# Nanobody Against a Methionine Sulfoxide Reductase: Changes at the Interface

The target is peptide methionine sulfoxide reductase MsrA from *Methanococcus maripaludis*.

Target sequence: MTNTETAVFGMGCFWSAEELFRKINGVISTEVGFMGGNIKNPTYGQVCRGRSGHIEVVNIIYNPKILKYDDLLELFWNNHDPTTPNRQGWDVGEQYSSHIFYFTEEQKLLAEKSFEKIQKNSELKIVTAIRKASDFFPAEEYHQKYFMKKNNCILNF

Starting nanobody, the first running best: DVQLVESGGGLVHPGGSLRLSCAASGRTSDIKAMGWFRQAPGKDREFVAAISWSGRITYYADSVQGRFTISRDNDKNSVYLQMNSLKPEDTAVYYCAAANTLRLGYIEEYADYWGRGTQVTVSS

Folding the sequences together gives this model.
């Protein structure tokens, strides 16, 4: 039996985030959804109206014998803009905020160390929130693996 | 600057195997990822596979998943693409690419350096 670990990131549109990670060798599964807010079982529409507190996230289950959490952090930092509060590019709203949701103390320490490294090399303030993981609410099936199903990304870059 | 030189292309029957190599030279200290793209006649260039400089992060286009394996050797300046179970659809010029950032699914606009390509032909 192979042990698995979980990582959760908010890095803008969760369609793009899922497409990024689902292709990585060692990633077992991805699921898109919401975390960090106060509405249980939110719909996409409820989150998009704002002020729910929920962040669009990708939930990543991975094989720690193949990938390290630091590898996933490297992908996280290099594949979105962590300097723009409450948005990612043209996607404006708190749900698109840069977030690392950690499950373990080791993940927290690794995330904080990576943040310090990125901030040291950035002239702009890194605004990524590092928060303890909370309940994950899957988005509707229509949103899962969107680019695999549709072969398109709707990005405002 | 960085120079990339591909080798290992050739003619092979369907179901056969080839191993492509890409040697990087020059100012390689900033490279974070290397990979392979391909272009068949009359088609757009498409992503094939990529590997991080550490060697731990690999990823593949859906069309080659399970048939192709990207790897690096211990000298850190070469990348290989092992291509098994080759199909006529794999016929293309294969280009090595490198980037100073780790970005998934290398799009032409994100790669910083390109090789000149090596021809792979799969035919009966």
């Amino acid at each position: 039996m192979t042990n698995t670990e979980t990582a959760v990131f908010g890095m803008g549109c969760f369609w793009s985030a899922e497409e990024l990670f689902r292709k990585i060798n060692g990633v077992i599964s991805t699921e898109v959804g919401f975390m960090g807010g106060n509405i249980k079982n939110p719909t996409y529409g409820q989150v998009c109206r704002g002020r729910s507190g929920h962040i669009e996230v990708v939930n990543i289950i991975y094989n720690p014998k193949i990938l390290k959490y630091d590898d996933l952090l490297e992908l996280f930092w290099n594949n979105h803009d962590p300097t723009t509060p409450n948005r990612q590019g043209w996607d404006v709203g708190e749900q698109y905020s840069s977030h690392i949701f950690y499950f373990t103390e080791e993940q927290k320490l690794l995330a904080e160390k990576s943040f310090e490294k990125i901030q040291k090399n950035s002239e702009l303030k890194i605004v990524t929130a590092i928060r303890k993981a909370s309940d994950f609410f899957p988005a509707e099936e229509y949103h899962q693996k969107y680019f695999m199903k549709k072969n398109n990304c709707i990005l405002n870059f | 600057d960085v120079q990339l030189v591909e080798s290992g292309g050739g003619l092979v029957h369907p179901g056969g195997s080839l191993r492509l190599s890409c040697a990087a030279s020059g100012r390689t200290s900033d490279i974070k990822a290397m990979g392979w793209f391909r272009q068949a006649p009359g088609k757009d260039r498409e992503f094939v596979a990529a590997i991080s400089w550490s060697g731990r992060i690999t990823y593949y286009a859906d069309s080659v998943q399970g048939r192709f394996t990207i790897s690096r050797d211990n000298d850190k300046n070469s990348v290989y693409l092992q291509m098994n179970s080759l199909k006529p659809e794999d016929t293309a010029v294969y280009y090595c690419a490198a980037a100073n950032t780790l970005r998934l699914g290398y799009i032409e606009e994100y790669a910083d350096y390109w090789g000149r390509g090596t021809q792979v032909t799969v035919s009966s």

Every structure and every binding outcome below is computed; none has been measured. Residues are numbered sequentially along each chain.

## Arg56Lys, Leu102Gln, Leu104Val

In CDR2, Arg56 forms a salt bridge with target Asp71 and sits near the like-charged target Lys68. In CDR3, Leu102 packs against target Glu74 and Leu75, and its backbone hydrogen-bonds to target Asn79; Leu104 makes only slight contact with target Ile24 and Asn79.

Relative to the running best, this mutant is predicted to strongly disfavor complex formation with the target. The model finds no reliable placement for it, so no new contacts can be read. Polar Gln102 probably suits target Leu75 poorly, but the three changes cannot be separated. The running best stands.

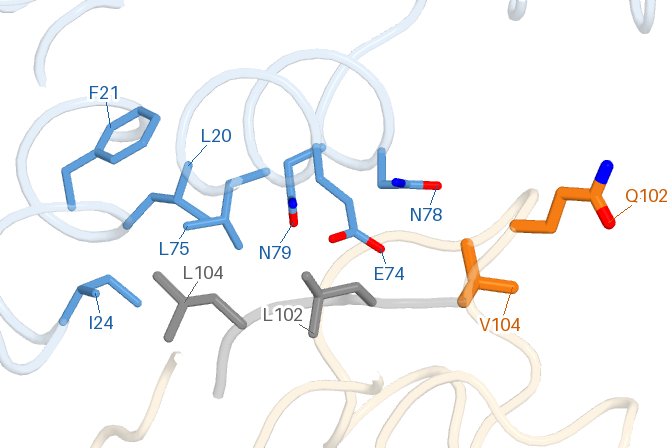
Leu102Gln and Leu104Val, with old side chains gray, new ones orange and target residues blue, including Leu75 and Asn79; the mutant is laid onto the earlier design's pose. These views use one predicted model apiece and draw its polar contacts as dashes; the text counts only contacts that most of the models share.

## Asp30Ser, Asn100Arg, Arg103Tyr

Asp30 in CDR1 and Asn100 in CDR3 have no steady target contact. Arg103, also in CDR3, lightly touches target Asn78 and Asn79.

Binding-wise, this mutant is predicted to be impaired. Tyr103 now packs against target Asn79, while Ser30 and Arg100 still touch nothing steadily. Arg56 also moves out of range of the like charge on target Lys68, which should do no harm, so the contacts don't explain the loss. The running best is kept.

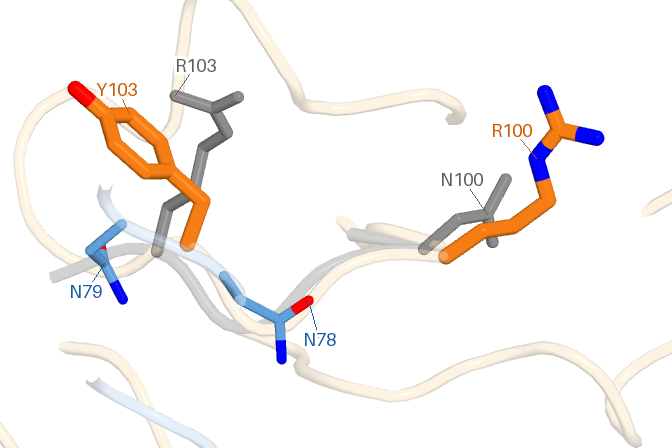
Arg103Tyr and Asn100Arg, near target Asn78 and Asn79.

## Ile31Thr, Thr101Ser, Leu102Phe

Ile31 in CDR1 has no steady target contact. In CDR3, Thr101 hydrogen-bonds to target Asn78, and Leu102 packs against target Glu74 and Leu75.

In the event of these three changes, predicted affinity for the target will probably drop sharply. Again the model cannot place the binder with confidence. Phe102 is bulkier than leucine and may not fit the same space, though the other two changes could share the blame. None is carried forward.

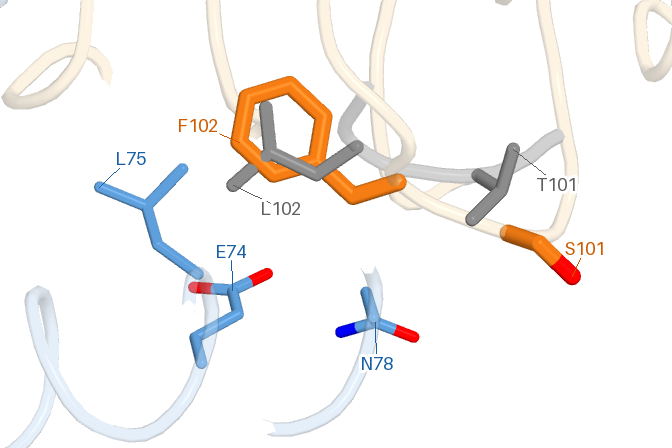
Leu102Phe and Thr101Ser, with target Glu74, Leu75 and Asn78.

## Arg103Asn

This mutant changes only Arg103, with its light contact to target Asn78 and Asn79.

Once Arg103Asn is in the sequence, predicted affinity is lower. Yet Asn103 hydrogen-bonds to target Asn79 and packs against it, and the binder's Tyr106 gains packing on target Leu20. The binder also shifts on the target, so local gains evidently don't tell the whole story. The running best keeps Arg103.

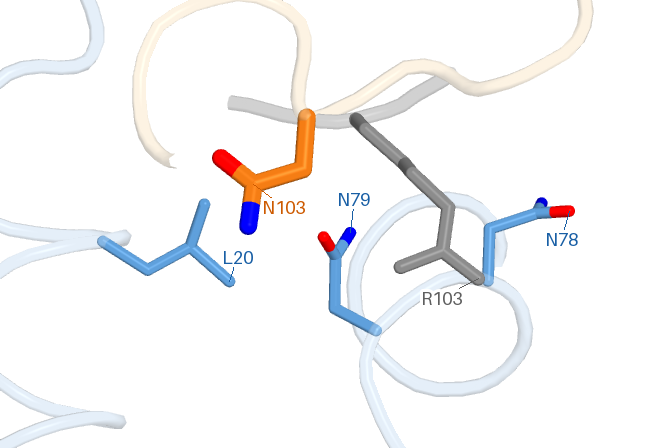
Arg103Asn, with target Leu20, Asn78 and Asn79.

## Arg103Ser

The same arginine is now replaced by a small, uncharged residue.

When Arg103Ser is introduced, the complex with the target is predicted to be weaker. Ser103 grazes the same two target asparagines as before, so the contacts give no clear reason; the lost length or positive charge may matter. The running best stands.

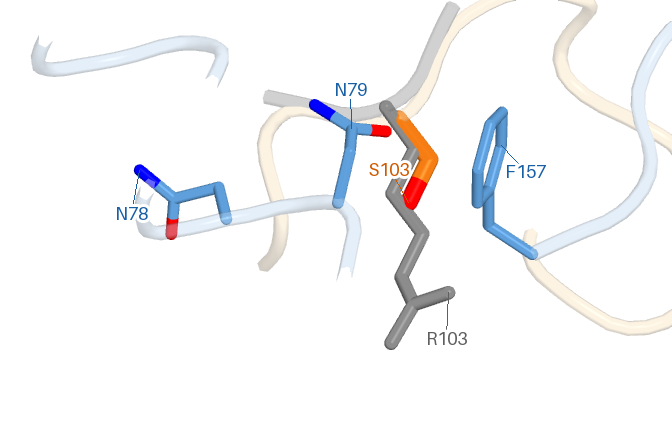
Arg103Ser, with target Asn78, Asn79 and Phe157.

## Arg103Lys

This change at position 103 keeps the positive charge on a different side chain.

Relative to the running best, Arg103Lys is predicted to leave complex formation with the target about unaffected. Lys103 packs against target Asn78, while the binder's Asp62, a framework residue, loses its salt bridge with target Arg22. The gain and the loss may roughly cancel. Arg103 remains in the running best.

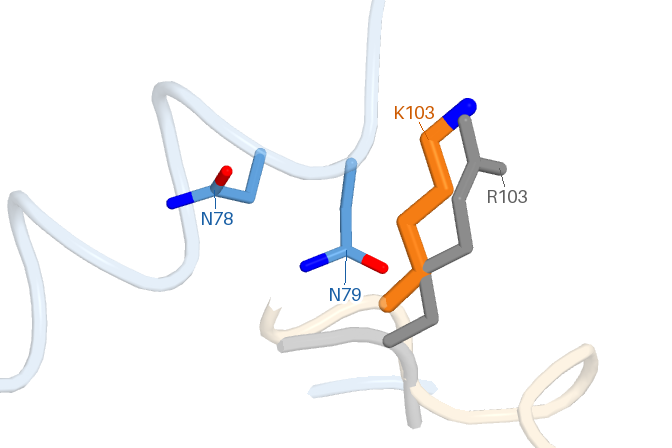
Arg103Lys, near target Asn78 and Asn79.

## Arg56Lys, Thr58Ser, Leu102Met

Arg56 holds target Asp71 through a salt bridge. Thr58, also in CDR2, shares a backbone-to-backbone hydrogen bond with target Asn25. Leu102 packs against target Glu74 and Leu75.

Binding-wise, this mutant is predicted to be impaired. Lys56 merely grazes Asp71, and Met102 trades Leu75 for target Asn78 while keeping its backbone bond to Asn79. Ser58 preserves the old bond. The weaker hold on Asp71 is one plausible cause, but the changes came together. The running best is unchanged.

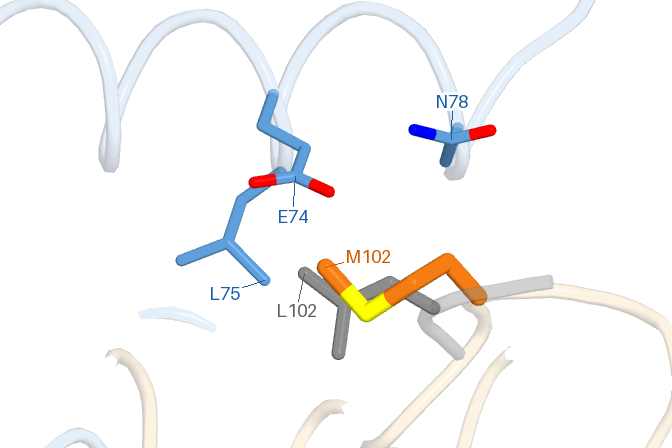
Leu102Met, with target Glu74, Leu75 and Asn78.

## Ile57Asn, Thr101Asn, Arg103Leu

Ile57 in CDR2 packs against target Ile24, Asp71 and Leu75. Thr101 hydrogen-bonds to target Asn78, and Arg103 touches Asn78 and Asn79 lightly.

In the event of these changes, predicted affinity for the target will probably fall steeply. No dependable placement emerges. Asn57 puts a polar group where isoleucine met greasy Ile24 and Leu75, a likely but unproven contributor. The running best stands.

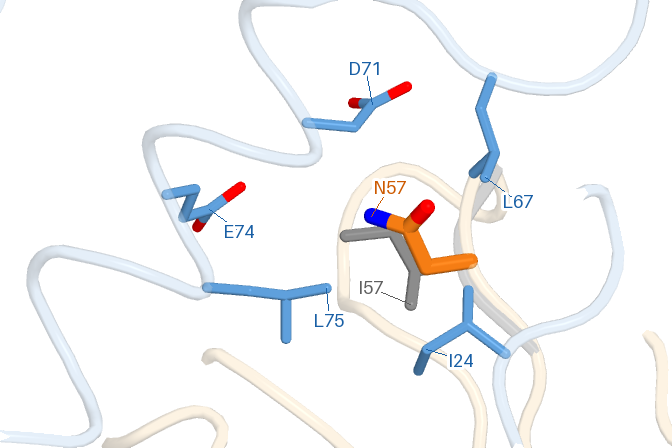
Ile57Asn, laid onto the earlier design's pose, with target Ile24, Asp71 and Leu75 among the residues drawn.

## Ile57Tyr

Here Ile57 is changed alone, from a compact greasy residue to a large aromatic one.

Once Ile57Tyr is in the sequence, predicted affinity is much lower. The model loses its confident placement, and this time a single change is responsible. Tyrosine's size and its polar hydroxyl probably fit badly between target Ile24 and Leu75. Ile57 stays.

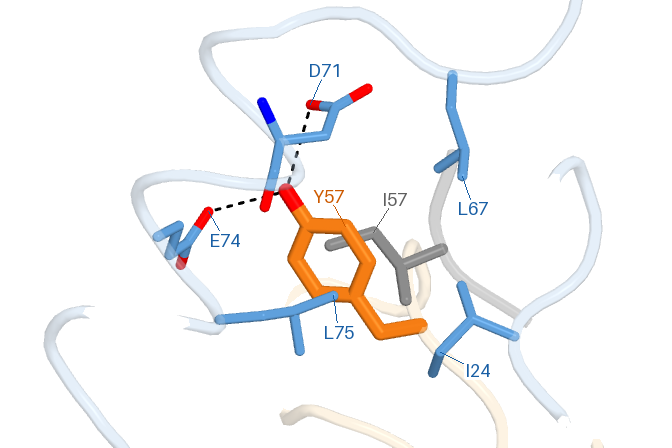
Ile57Tyr, with target Ile24, Asp71 and Leu75 among the residues drawn.

## Arg56Tyr, Arg103Gly, Leu104Met

Arg56 pairs with target Asp71, Arg103 lightly touches target Asn78 and Asn79, and Leu104 lightly touches target Ile24 and Asn79.

When these changes are introduced, the complex with the target is predicted to be far weaker, with no trustworthy arrangement. Tyr56 lacks the positive charge that pairs with Asp71, which may contribute, but no one change can be singled out. The running best is retained.

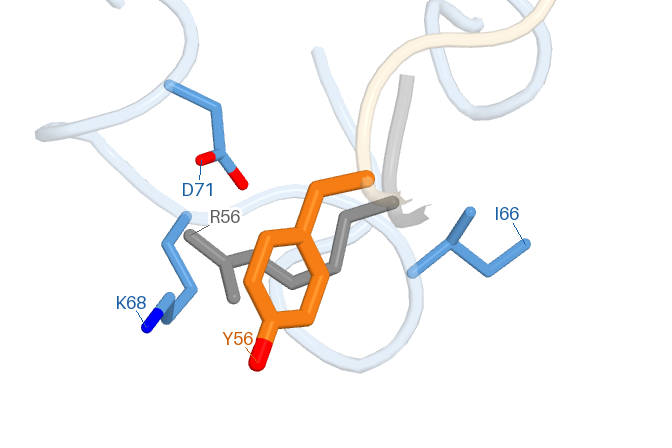
Arg56Tyr, with target Ile66, Lys68 and Asp71.

## Arg56Lys, Ile57Val, Tyr59Arg

All three sit in CDR2. Arg56 pairs with target Asp71, Ile57 packs against target Ile24, Asp71 and Leu75, and Tyr59 packs against target Lys23 and Ile24.

Relative to the running best, this mutant is predicted to strongly disfavor complex formation with the target. Its placement is unreliable. Arg59 would bring positive charge toward target Lys23, a probable source of repulsion, though the neighboring changes are confounded with it. Nothing is carried forward.

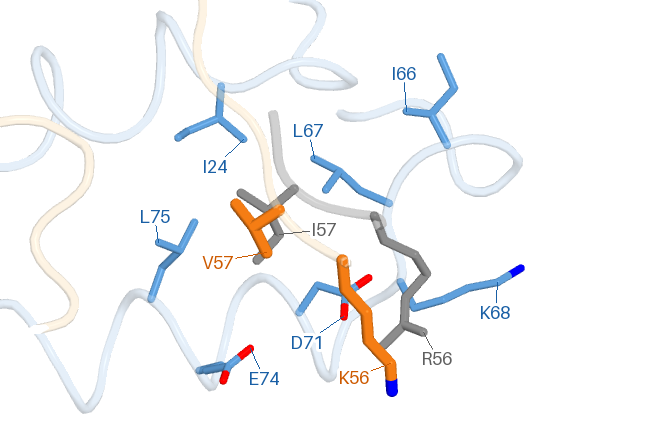
Ile57Val and Arg56Lys, with target Ile24, Lys68, Asp71 and Leu75 among the residues drawn.

## Gly105Leu

Gly105 in CDR3 has no side chain and no steady target contact.

Binding-wise, the Gly105Leu mutant is predicted to be improved. Leu105 packs against target Ser16, Glu19 and Leu20, and its backbone hydrogen-bonds to target Asn79. The binder's Tyr59 also reaches Leu20. A greasy side chain meeting Leu20 is the likely benefit. Leu105 enters the running best.

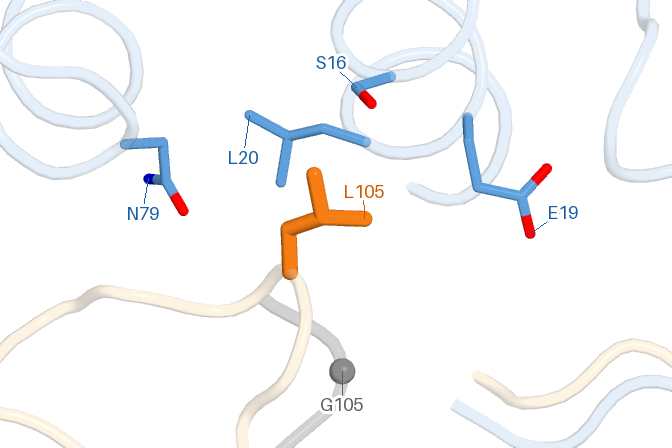
Gly105Leu, with target Ser16, Glu19, Leu20 and Asn79; the old binder is laid onto the new pose.

## Arg56Tyr, Thr58Ser, Leu105Ile

Arg56 still pairs with target Asp71, Thr58 bonds backbone-to-backbone with target Asn25, and Leu105 has the contacts just described.

In the event of these changes, predicted affinity for the target will probably decrease greatly. Tyr56 only brushes target Ile66, Leu67 and Asp71; Ile105 packs against Leu20 and Asn79 but loses the backbone bond. Ser58 keeps its bond. The lost salt bridge is a likely factor, not an isolated one. The running best keeps Arg56, Thr58 and Leu105.

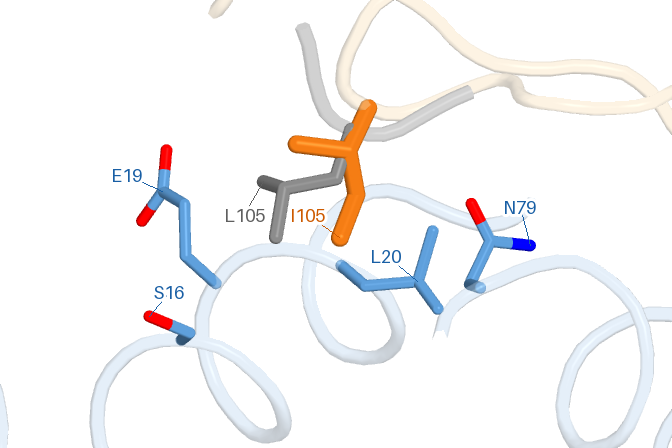
Leu105Ile, with target Ser16, Glu19, Leu20 and Asn79.

## Ile31Thr, Tyr59Thr, Tyr106Asn

Ile31 has no steady target contact. Tyr59 packs against target Leu20, Lys23 and Ile24, and Tyr106 in CDR3 slightly touches target Ser16.

Once these changes are in the sequence, predicted affinity is higher. Thr59's side chain hydrogen-bonds to the backbone of target Lys23; Thr31 and Asn106 have no steady contact. The new bond may help, but packing is also lost, so the contacts only partly explain the gain. All three changes join the running best.

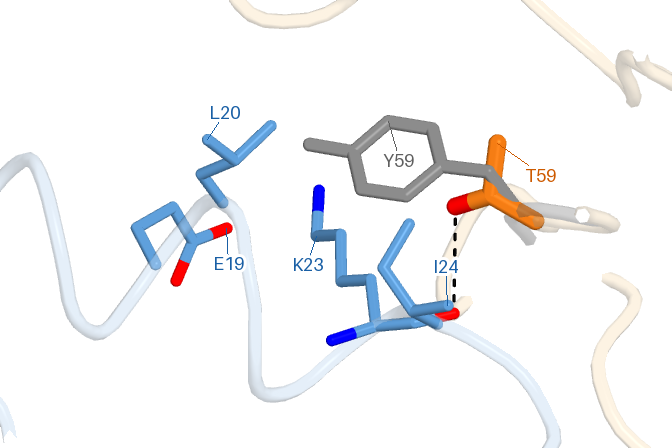
Tyr59Thr, with target Glu19, Leu20, Lys23 and Ile24.

## Thr101Ser, Arg103Asn, Asp112Arg

Thr101 hydrogen-bonds to target Asn78. In this running best, Arg103's side chain bonds to the backbone of Asn78 and packs against that residue. Asp112, late in CDR3, has no steady target contact.

When these changes are introduced, the complex with the target is predicted to be tighter. Asn103 keeps the bond to Asn78's backbone and packs against Asn79 too, while Ser101 only grazes Asn78 and Arg112 touches nothing steadily. Leu104 gains target Leu20; Leu102 loses Leu75. Small, polar Asn103 may suit the paired asparagines here, but its share of the gain is unknown. All three changes are carried forward.

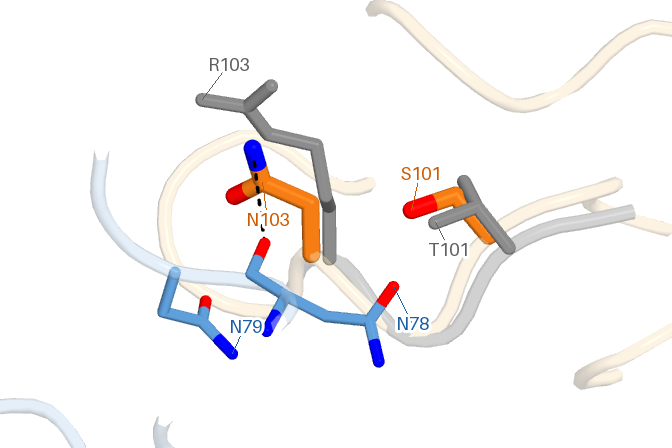
Arg103Asn and Thr101Ser, with target Asn78 and Asn79.

## Asn100Asp

Asn100 in CDR3 has no steady target contact, and this change gives it a negative charge.

Relative to the running best, Asn100Asp is predicted to leave complex formation with the target about unaffected. Asp100 also makes no steady contact, which fits the flat result. The running best keeps Asn100.

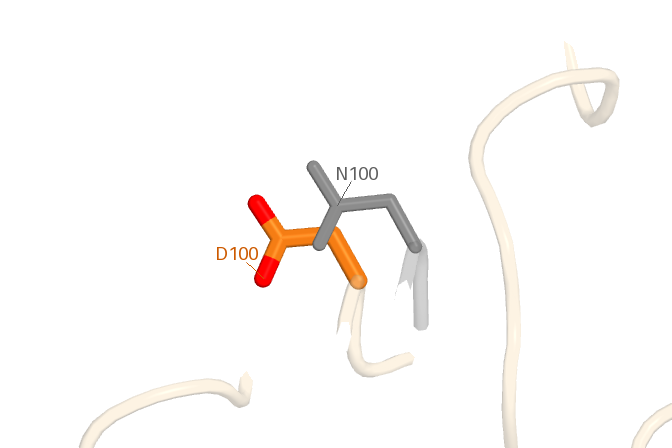
Asn100Asp, with no target residue close enough to be drawn.

## Thr59Tyr, Asn103Arg, Leu105Pro

Thr59 bonds to the backbone of target Lys23 and packs against Ile24. Asn103 bonds to the backbone of target Asn78 and packs against Asn78 and Asn79. Leu105 packs against target Ser16 and Leu20, with a backbone bond to Asn79.

Binding-wise, this mutant is predicted to be severely impaired. Tyr59 packs only on Lys23, Arg103 barely meets the asparagines, and Pro105 has no steady contact. Thr58 also loses its backbone bond to target Asn25. Losing leucine's greasy contact with Leu20 probably hurts, though the changes came together. The running best stands.

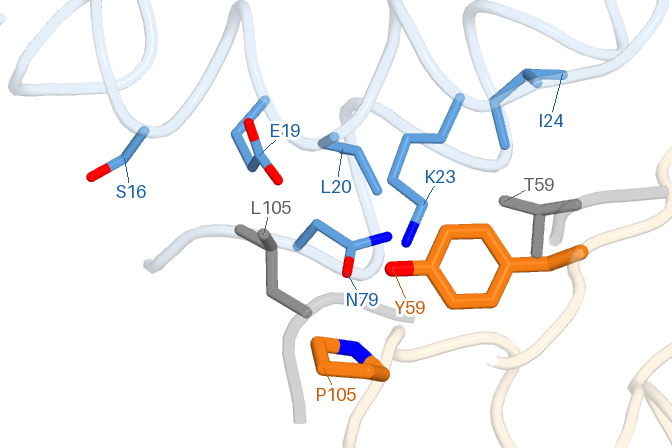
Thr59Tyr and Leu105Pro, with target Leu20, Lys23, Ile24 and Asn79 among the residues drawn.

## The Overall Best

The overall best is the running best from the Thr101Ser, Arg103Asn, Asp112Arg mutant. It carries Ile31Thr, Tyr59Thr, Thr101Ser, Arg103Asn, Gly105Leu, Tyr106Asn and Asp112Arg, and is predicted to bind far better than the start.

Final sequence: DVQLVESGGGLVHPGGSLRLSCAASGRTSDTKAMGWFRQAPGKDREFVAAISWSGRITTYADSVQGRFTISRDNDKNSVYLQMNSLKPEDTAVYYCAAANSLNLLNIEEYARYWGRGTQVTVSS

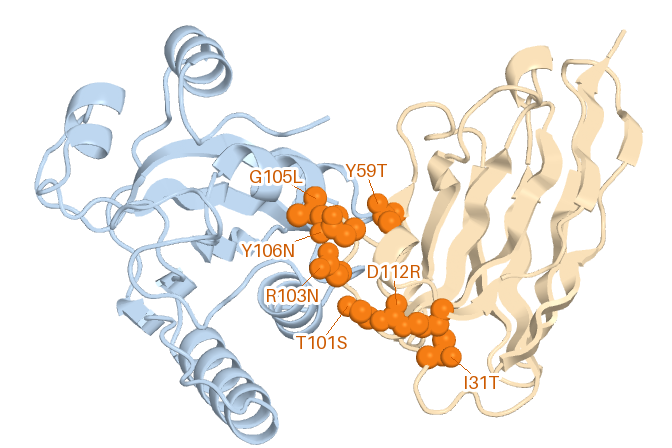
The whole final complex, target pale blue and binder pale orange, with side chains that differ from the start as orange spheres.

## What This Target Wants From a Binder

The predictions favor a greasy CDR3 edge. Leucine at 105 is the clearest lesson, since Gly105Leu helps alone by meeting target Leu20. Isoleucine and proline there appear only in losing combinations. Leu102 and Leu104 extend this edge toward target Leu75, and every replacement tried at either sits in a losing group, so keeping leucine is sensible but not proven essential.

In CDR2, position 57 favors compact, greasy isoleucine against target Ile24 and Leu75. Tyrosine fails there on its own; asparagine and valine fail only in company. Position 56 favors arginine, paired with target Asp71; lysine and tyrosine lose in every combination tried, never alone. At 58, serine keeps threonine's backbone bond in both mutants that carry it, yet both lose for reasons not isolated. Threonine at 59 accompanies a gain, while arginine there, and a return to tyrosine, accompany losses. Framework Asp62 can pair with target Arg22.

Position 103 depends on its surroundings. In the starting design, lysine matches arginine while asparagine and serine do worse; after the later changes, asparagine is part of an improvement beside target Asn78 and Asn79. A side chain rejected early may deserve another try once its neighbors change.

What to avoid, on these predictions, is bulk at 57, and probably giving up the positive charge facing Asp71 or the leucine facing Leu20. Position 100 makes no steady contact, and Asn100Asp changes little, so it offers little leverage by that route.